# Designing an antibody Fv against a HicA toxin

The target is an addiction module toxin of the HicA family, from Enterobacterales.

Target sequence: MFLKKLTPLKYDEVIRGLKKMGFEIKPKTGTSHEQWVLKNSKGKWVVTVDKHHAPFSRDLIKSMAKQAGLKDRHFHALCRGDATLEDIGFQIIS

Starting Fv: VH: EVQLVQSGAEVKKPGSSVKVSCKASGYTITLHNIHWVRQAPGQGLEWIGEILTLFGEANYNQKFKDRATLTVDKSTSTAYMELSSLRSEDTAVYYCARRLASSTVRFLFHIWGQGTLVTVSS VL: DIQMTQSPSSVSASVGDRVTITCKASQGIYNLLAWYQQKPGKSPKLLIYAAGNLQSGVPSRFSDSGSGTDFTLTISSLQPEDFATYFCQQYNSLPVTFGGGTKVEIK

Here is the predicted structure of the unmutated complex.
Amino acid sequence: MFLKKLTPLKYDEVIRGLKKMGFEIKPKTGTSHEQWVLKNSKGKWVVTVDKHHAPFSRDLIKSMAKQAGLKDRHFHALCRGDATLEDIGFQIIS
Amino acid sequence: EVQLVQSGAEVKKPGSSVKVSCKASGYTITLHNIHWVRQAPGQGLEWIGEILTLFGEANYNQKFKDRATLTVDKSTSTAYMELSSLRSEDTAVYYCARRLASSTVRFLFHIWGQGTLVTVSS
Amino acid sequence: DIQMTQSPSSVSASVGDRVTITCKASQGIYNLLAWYQQKPGKSPKLLIYAAGNLQSGVPSRFSDSGSGTDFTLTISSLQPEDFATYFCQQYNSLPVTFGGGTKVEIK
């Protein structure tokens, strides 16, 4: 069983994970909060990333994972590069 | 060189359980998820579920979620499918399968185990 | 669940014949359909998927067509080694589902 602690994630690690899933950044309106959007035939997801809170602690990781529609451990492992999209059972949908 | 080798045929009574093994060789089992599919005699195929081998977590076809248990033992490179409360209609050949690493679609089954016949009779 | 209905259930044909097998989905699946070949006593073998994506080592006499709900597998010139049962599979929606199969018998 894969049992890894949710260690803090760097900003670049979160962005890498979101890009792997196909999220794209929405144009900013002058705030530090980034909105990363994934939209396909199954729905729309928006992940809010506040760069000033990086490295992101456990509670922020859990919040971003929920917004991304992933389990905490799956999101964390994807962001760290410990898991691929296949490993977490994620199918890219057009 | 990549192989999925399954345990031998089993004969079971109604109401019992069966546990089928699928040993992966030629690659590290946590690199690819394993699917379980069954085929009743003279019939089509039916997807049971998948084990996310890196996490030890499973996704099930709703039809089987109350009776099927998918597990993986990383130390022996072996995935398992257990089916409980067996009935005669569970008589089938049970397969493990996985996709090619190069595939972008995780539900294309390129590599199959040899199959395990499970016969349920009184 | 998406039901996959294959026809015919069996066909008897001669070497060199053109054989067409159909598969119908109970709802639209775009082109997200695959075909498998299964010989007696053997595991299924993936042949082709998503209209024209032939697996390595599969002869070019195999082709597929269709989108939406109606799909075909065609063997342009049946060979003795093509004696097998053929299954379609949709992979648009979970659970992935298969057709009931078409047995091809060679005279």
């Amino acid at each position: 069983m894969f049992l890894k602690k949710l260690t803090p994630l760097k900003y670049d690690e979160v962005i890498r994970g979101l890009k792997k899933m196909g999220f794209e950044i929405k144009p900013k309106t002058g705030t530090s909060h980034e909105q990363w959007v994934l939209k396909n035939s199954k729905g729309k997801w928006v992940v809010t990333v506040d760069k000033h809170h990086a490295p992101f602690s456990r509670d922020l990781i859990k919040s971003m994972a929920k917004q991304a529609g992933l389990k905490d451990r799956h999101f964390h492992a994807l962001c760290r590069g410990d898991a691929t999209l296949e490993d977490i059972g994620f199918q890219i949908i057009s | 060189e990549v192989q999925l080798v399954q345990s031998g045929a089993e004969v079971k009574k109604p109401g019992s359980s069966v546990k089928v093994s699928c040993k992966a060789s030629g690659y590290t089992i946590t690199l690819h998820n394993i699917h379980w599919v069954r085929q009743a005699p003279g019939q089509g195929l039916e997807w049971i579920g998948e084990i996310l081998t890196l996490f030890g977590e499973a996704n099930y076809n709703q039809k089987f979620k109350d009776r099927a248990t998918l597990t993986v033992d990383k130390s022996t490179s072996t995935a398992y499918m257990e089916l409980s409360s067996l009935r005669s209609e569970d008589t089938a050949v049970y397969y493990c399968a996985r996709r090619l690493a190069s595939s972008t679609v995780r539900f294309l089954f390129h590599i199959w185990g040899q199959g395990t016949l499970v016969t349920v009779s009184s | 669940d998406i039901q996959m209905t294959q026809s015919p259930s069996s066909v008897s044909a001669s070497v060199g014949d053109r054989v067409t097998i159909t598969c119908k989905a109970s709802q639209g699946i775009y082109n997200l359909l695959a075909w498998y070949q299964q010989k007696p006593g053997k595991s299924p073998k993936l042949l082709i998927y998503a209209a024209g994506n032939l697996q390595s080592g599969v002869p070019s006499r195999f082709s597929d067509s269709g989108s939406g709900t109606d799909f075909t597998l065609t063997i342009s010139s049946l060979q003795p080694e093509d004696f097998a049962t053929y299954f379609c599979q949709q992979y648009n929606s979970l659970p992935v589902t298969f057709g009931g199969g078409t047995k091809v018998e060679i005279k």

Every structure and outcome here is a computed prediction, untested by experiment.

## The heavy-chain loops

What happens when the starting Fv, our first parent sequence, takes the edit H:threonine 104 to phenylalanine? (H: and L: mark the binder's heavy and light chains, target residues have no prefix, and each chain is numbered sequentially.) This CDR-H3 threonine has no steady contact with the target.

The edit is predicted to destabilize the complex severely, leaving no reliable bound structure. The loop may be unable to house a large ring here, but the contacts do not reveal the cause.

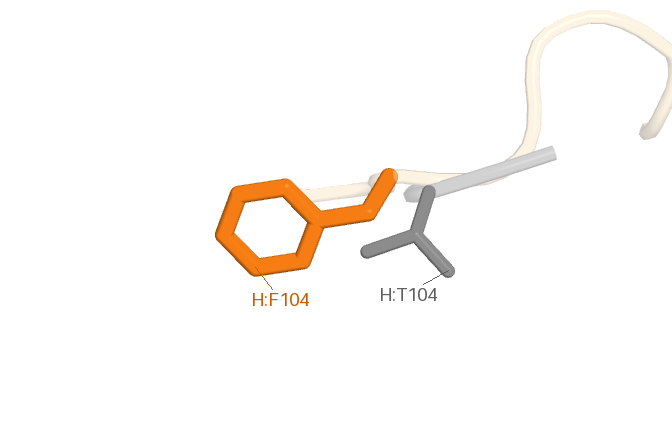
H:threonine 104 to phenylalanine, with the old side chain gray and the new one orange; target residues, blue in close-ups, are too distant to appear here. In every panel, a dashed line is a polar contact in that particular model; the text follows the consensus of the predictions, so the two can differ.

In CDR-H2, H:Leu54 rests against Ala83 and Asp87. How does the complex respond to changing H:leucine 54 to glutamine?

A large destabilization is predicted, and the mutant cannot be placed on the target with confidence. Glutamine is close to leucine in size but ends in a polar amide, which is probably a poor cover for the methyl group of Ala83.

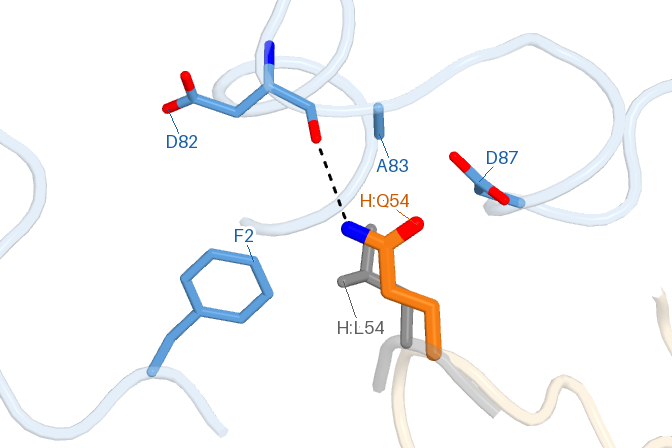
H:leucine 54 to glutamine, beside Phe2, Asp82, Ala83 and Asp87.

What about H:leucine 31 to histidine, at a CDR-H1 position that only grazes Asp87?

Predicted stability stays about the same, so the parent sequence is kept. Histidine grazes Asp87 too, and neither side chain seems engaged enough for the swap to matter.

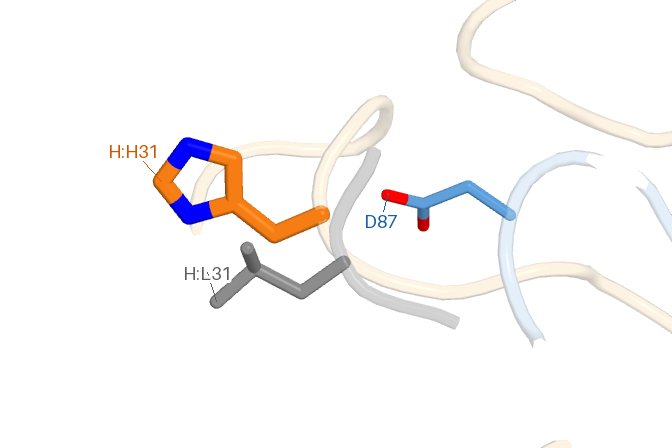
H:leucine 31 to histidine, near Asp87.

Back where leucine meets Ala83 and Asp87, what does H:leucine 54 to phenylalanine do?

It is predicted to stabilize the complex, and this mutant becomes the parent sequence. The ring keeps both contacts and reaches Asp82. Elsewhere, the backbones of H:Asn33 and L:Asn92 gain hydrogen bonds to Glu86 and Lys42, respectively. A broader nonpolar face probably covers this patch better and may help the other loops settle.

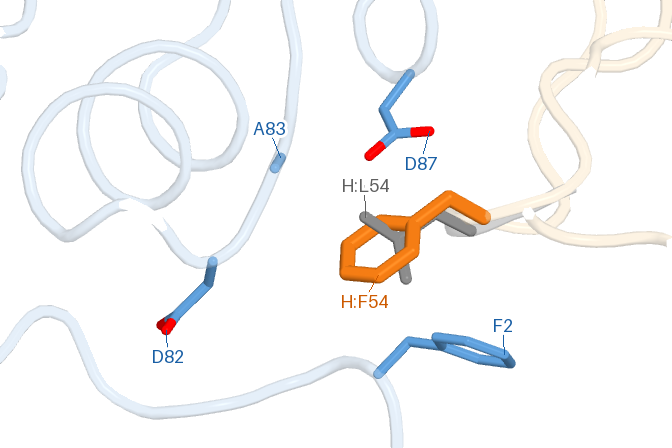
H:leucine 54 to phenylalanine, beside Phe2, Asp82, Ala83 and Asp87.

H:Arg106 in CDR-H3 lies against Gly89 and hydrogen-bonds to that residue's backbone, while its own backbone bonds to Gln91. What follows from H:arginine 106 to glycine?

This edit is predicted to destabilize the complex. Glycine merely brushes Gln91. The salt bridge from H:Arg99 to Glu86 disappears, as do the backbone bonds from H:Thr104 to Gln91 and from L:Asn92 to Lys42. New contacts, from H:His32 to Glu86 and from L:Tyr91 and L:Leu94 to Gln91, apparently do not compensate. Trading an anchoring side chain for flexible glycine likely loosens the loop.

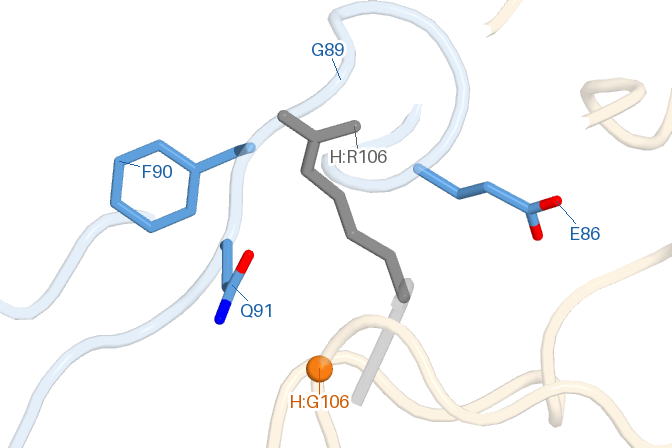
H:arginine 106 to glycine, with Glu86, Gly89, Phe90 and Gln91.

## The Ala83 patch and Ser41

Suppose two edits come together, H:phenylalanine 54 to leucine and L:tyrosine 30 to glycine. The first ring covers Asp82, Ala83 and Asp87, and the second, in CDR-L1, leans on Ser41. What is the net effect?

The complex is predicted to be about as stable as before, and the parent sequence stays. Leucine contacts Phe2, Ala83 and Asp87, while glycine has no steady partner. The backbone hydrogen bonds from H:Asn33, H:Thr104 and L:Asn92 are lost. These contacts do not explain the even result, and the effects of the two edits cannot be separated.

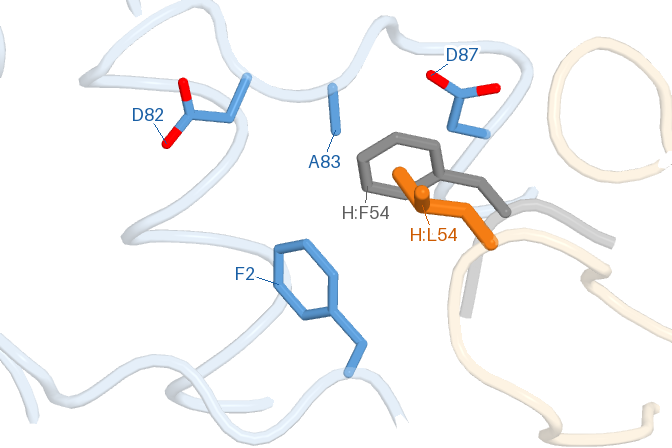
H:phenylalanine 54 to leucine, beside Phe2, Asp82, Ala83 and Asp87.

H:Phe54 touches two acidic residues, Asp82 and Asp87, as well as nonpolar Ala83. How does H:phenylalanine 54 to lysine fare?

Lysine is predicted to destabilize the complex. It lies along Ala83 and Asp87 and hydrogen-bonds to the backbone of Asp82, but forms no salt bridge, and H:Asn33 and H:Thr104 lose their backbone bonds. Its hydrocarbon stem probably replaces only part of the ring's packing. Nearby acids do not guarantee a partner for a positive charge.

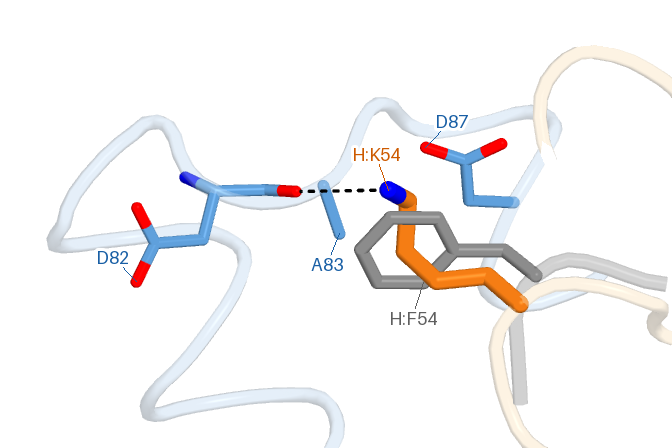
H:phenylalanine 54 to lysine, with Asp82, Ala83 and Asp87.

## Along the target's helices

H:Asn33 in CDR-H1 hydrogen-bonds to Glu86, using the backbones and side chains of both residues. What is the effect of H:asparagine 33 to leucine?

The mutant is predicted to destabilize the complex greatly, and no dependable binding arrangement emerges. Leucine has a similar shape, but its side chain cannot make hydrogen bonds, which suggests that the amide is what matters here.

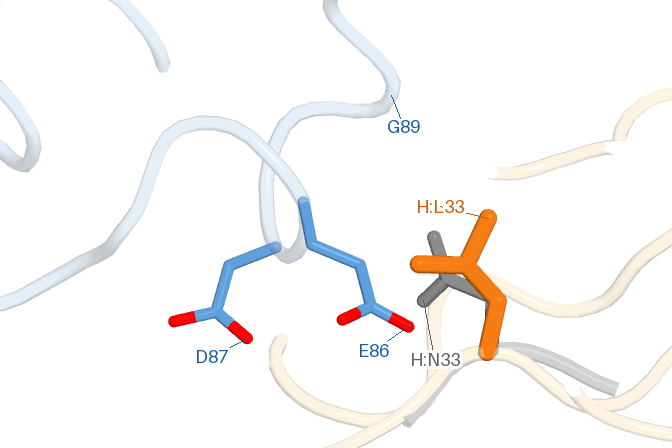
H:asparagine 33 to leucine, with Glu86, Asp87 and Gly89.

What would you expect from H:glutamate 57 to tryptophan? This CDR-H2 glutamate forms salt bridges with Lys71 and Arg73 and a hydrogen bond with His74.

Tryptophan is predicted to destabilize the complex sharply, leaving the Fv's position uncertain. A bulky neutral ring cannot balance the target's positive charges, and it may also crowd them.

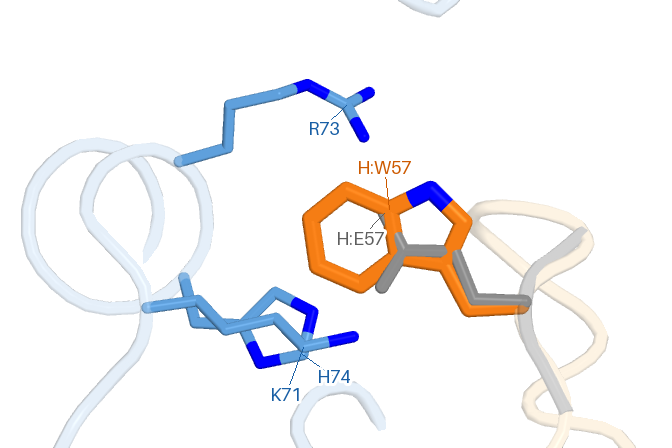
H:glutamate 57 to tryptophan, with the mutant overlaid on the parent sequence's pose near Lys71, Arg73 and His74.

In the same loop, H:Leu52 sits against Ile88. Where does H:leucine 52 to histidine leave the complex?

It is heavily destabilized in the prediction, with no trustworthy structure to inspect. Leucine and isoleucine make a natural hydrophobic pair, and histidine's flat, polar ring probably matches Ile88 in neither shape nor chemistry.

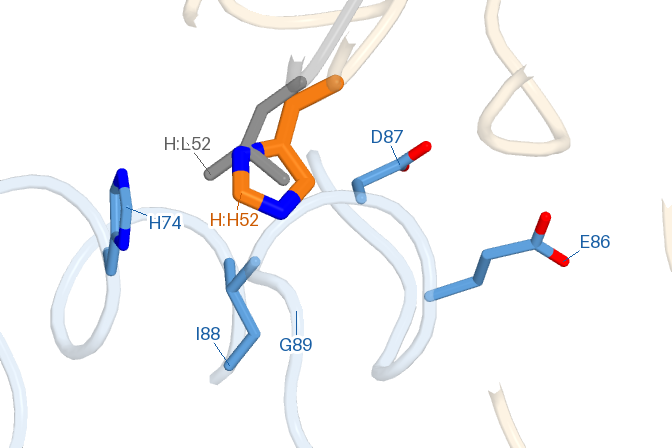
H:leucine 52 to histidine, among His74, Glu86, Asp87, Ile88 and Gly89.

## CDR-L1 and CDR-H2

L:Leu32 in CDR-L1 makes no lasting contact with the target. What comes of L:leucine 32 to asparagine?

The edit is predicted to stabilize the complex and joins H:Phe54 in the parent sequence. Asparagine has no lasting target contact either, but L:Ser93 in CDR-L3 gains a hydrogen bond to Lys42. The benefit may be indirect, arising from how the neighboring light-chain loops sit together.

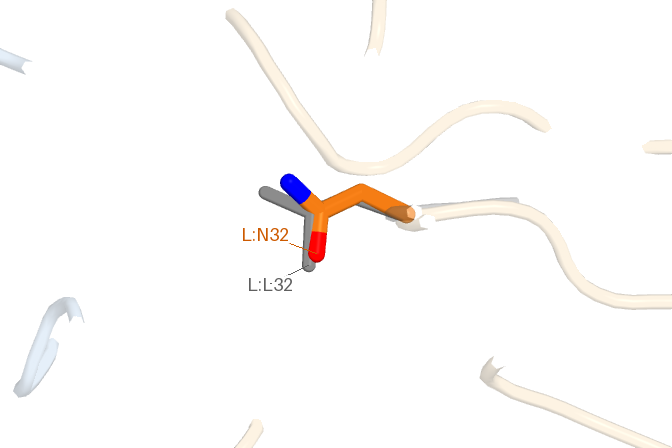
L:leucine 32 to asparagine, with no target residue near enough to draw.

With L:Asn32 in place, H:Phe54 covers Ala83 and Asp87. What does H:phenylalanine 54 to leucine do on its own?

Restoring leucine is predicted to destabilize the complex. It touches Phe2, Ala83 and Asp87, but the backbone bond from H:Asn33 to Glu86 is lost. This mirrors the bond's arrival with phenylalanine and suggests that the ring helps seat CDR-H1. The earlier double mutant had a different light chain, which may be why it tolerated leucine.

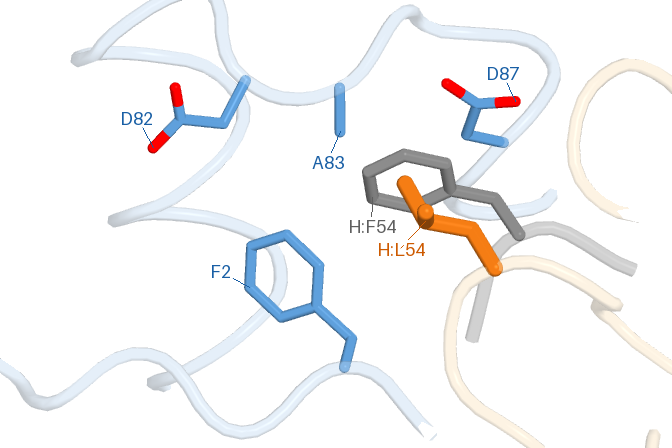
H:phenylalanine 54 to leucine, shown with Phe2, Asp82, Ala83 and Asp87.

## The rim in CDR-H3 and CDR-H1

How does the complex take H:serine 103 to proline, at a CDR-H3 position with no consistent target contact?

The prediction is a strong destabilization. Proline skims Ile92, H:His32 gains a hydrogen bond to Glu86 and H:Phe55 meets Phe2, but H:Thr104 loses its backbone bond to Gln91. Proline restricts backbone geometry, so it may bend the loop and pull its neighbor out of line.

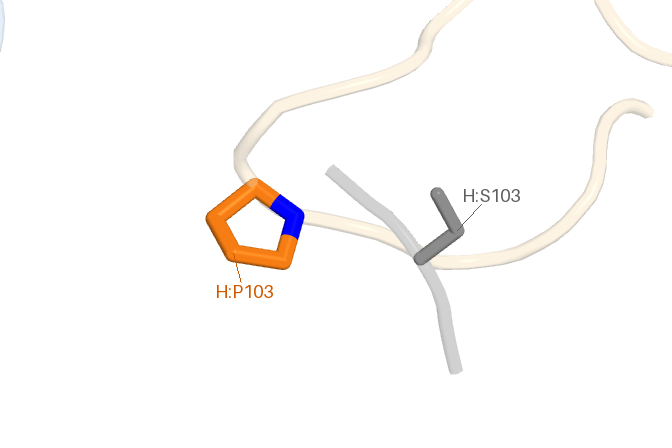
H:serine 103 to proline, with the earlier binder overlaid on the mutant's pose and no target residue in drawing range.

H:His32 in CDR-H1 makes only glancing contact with Glu86. What happens with H:histidine 32 to arginine?

Arginine is predicted to destabilize the complex. Its contact with Glu86 is just as faint, with no salt bridge despite the opposite charges. The contacts offer no clear reason for the decline.

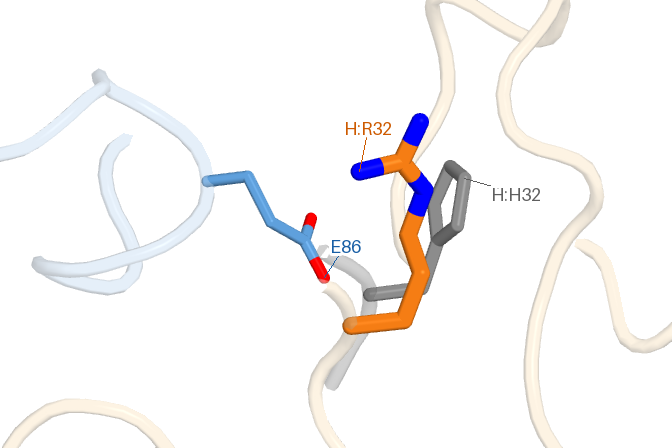
H:histidine 32 to arginine, near Glu86.

What if H:leucine 31 to lysine is paired with H:histidine 32 to tyrosine? In the parent sequence, both residues just brush Glu86.

Together they are predicted to stabilize the complex greatly, and both are carried forward. Lysine lightly touches Glu86 and Asp87, and tyrosine lightly touches Glu86, too little change to explain so large a gain. Lysine might complement the acidic surface at a distance, and tyrosine might brace the loop, but neither edit can be credited alone.

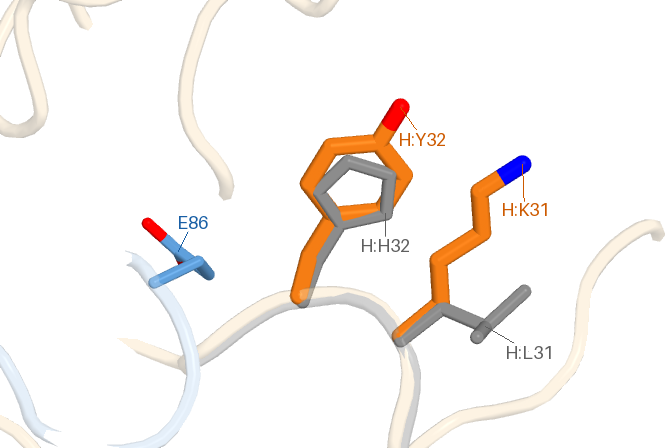
H:leucine 31 to lysine and H:histidine 32 to tyrosine, near Glu86.

## The whole interface

The best design in the series differs from the start by H:Lys31, H:Tyr32, H:Phe54 and L:Asn32. It is predicted to form a far more stable complex than the starting Fv, with a confidently modelled interface.

Final Fv: VH: EVQLVQSGAEVKKPGSSVKVSCKASGYTITKYNIHWVRQAPGQGLEWIGEILTFFGEANYNQKFKDRATLTVDKSTSTAYMELSSLRSEDTAVYYCARRLASSTVRFLFHIWGQGTLVTVSS VL: DIQMTQSPSSVSASVGDRVTITCKASQGIYNNLAWYQQKPGKSPKLLIYAAGNLQSGVPSRFSDSGSGTDFTLTISSLQPEDFATYFCQQYNSLPVTFGGGTKVEIK

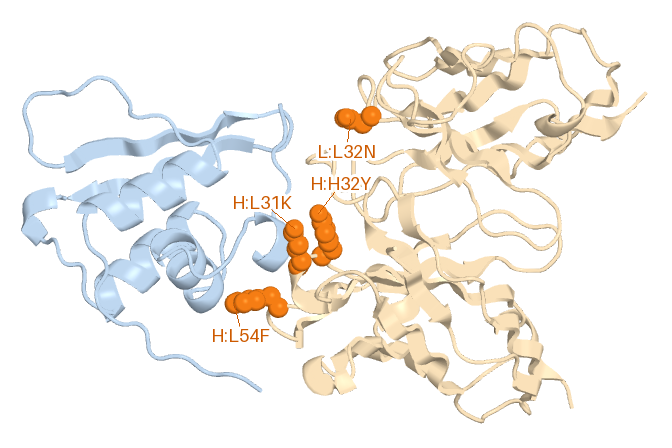
The final complex, with the target pale blue, the binder pale orange and the side chains that differ from the start as orange spheres.

Against this target, the predictions favor a hydrophobic CDR-H2 surface: aliphatic H:Leu52 on Ile88 and aromatic H:Phe54 on Ala83 and Asp87. Beside them H:Phe55, which is never edited, spans His74, Ala77, Ala83, Asp87 and Ile88.

Around that surface they favor closely matched polar groups: an acid at H:57 for Lys71, Arg73 and His74, an amide at H:33 for Glu86, and arginine at H:106 for the backbone of Gly89. H:Arg99 adds a salt bridge to Glu86, the CDR-H3 backbone holds Gln91, and L:Asn92 and L:Ser93 bond to Lys42. At the rim, the preferred choices are L:Asn32 and the pairing of H:Lys31 with H:Tyr32.

The predictions argue against polar or charged replacements at H:52 and H:54, hydrophobic ones at H:33 and H:57, and arginine at H:32. They also advise care with CDR-H3, where glycine at H:106, proline at H:103 and phenylalanine at H:104 are each predicted to destabilize the complex, even though the last two replace side chains with no steady hold on the target.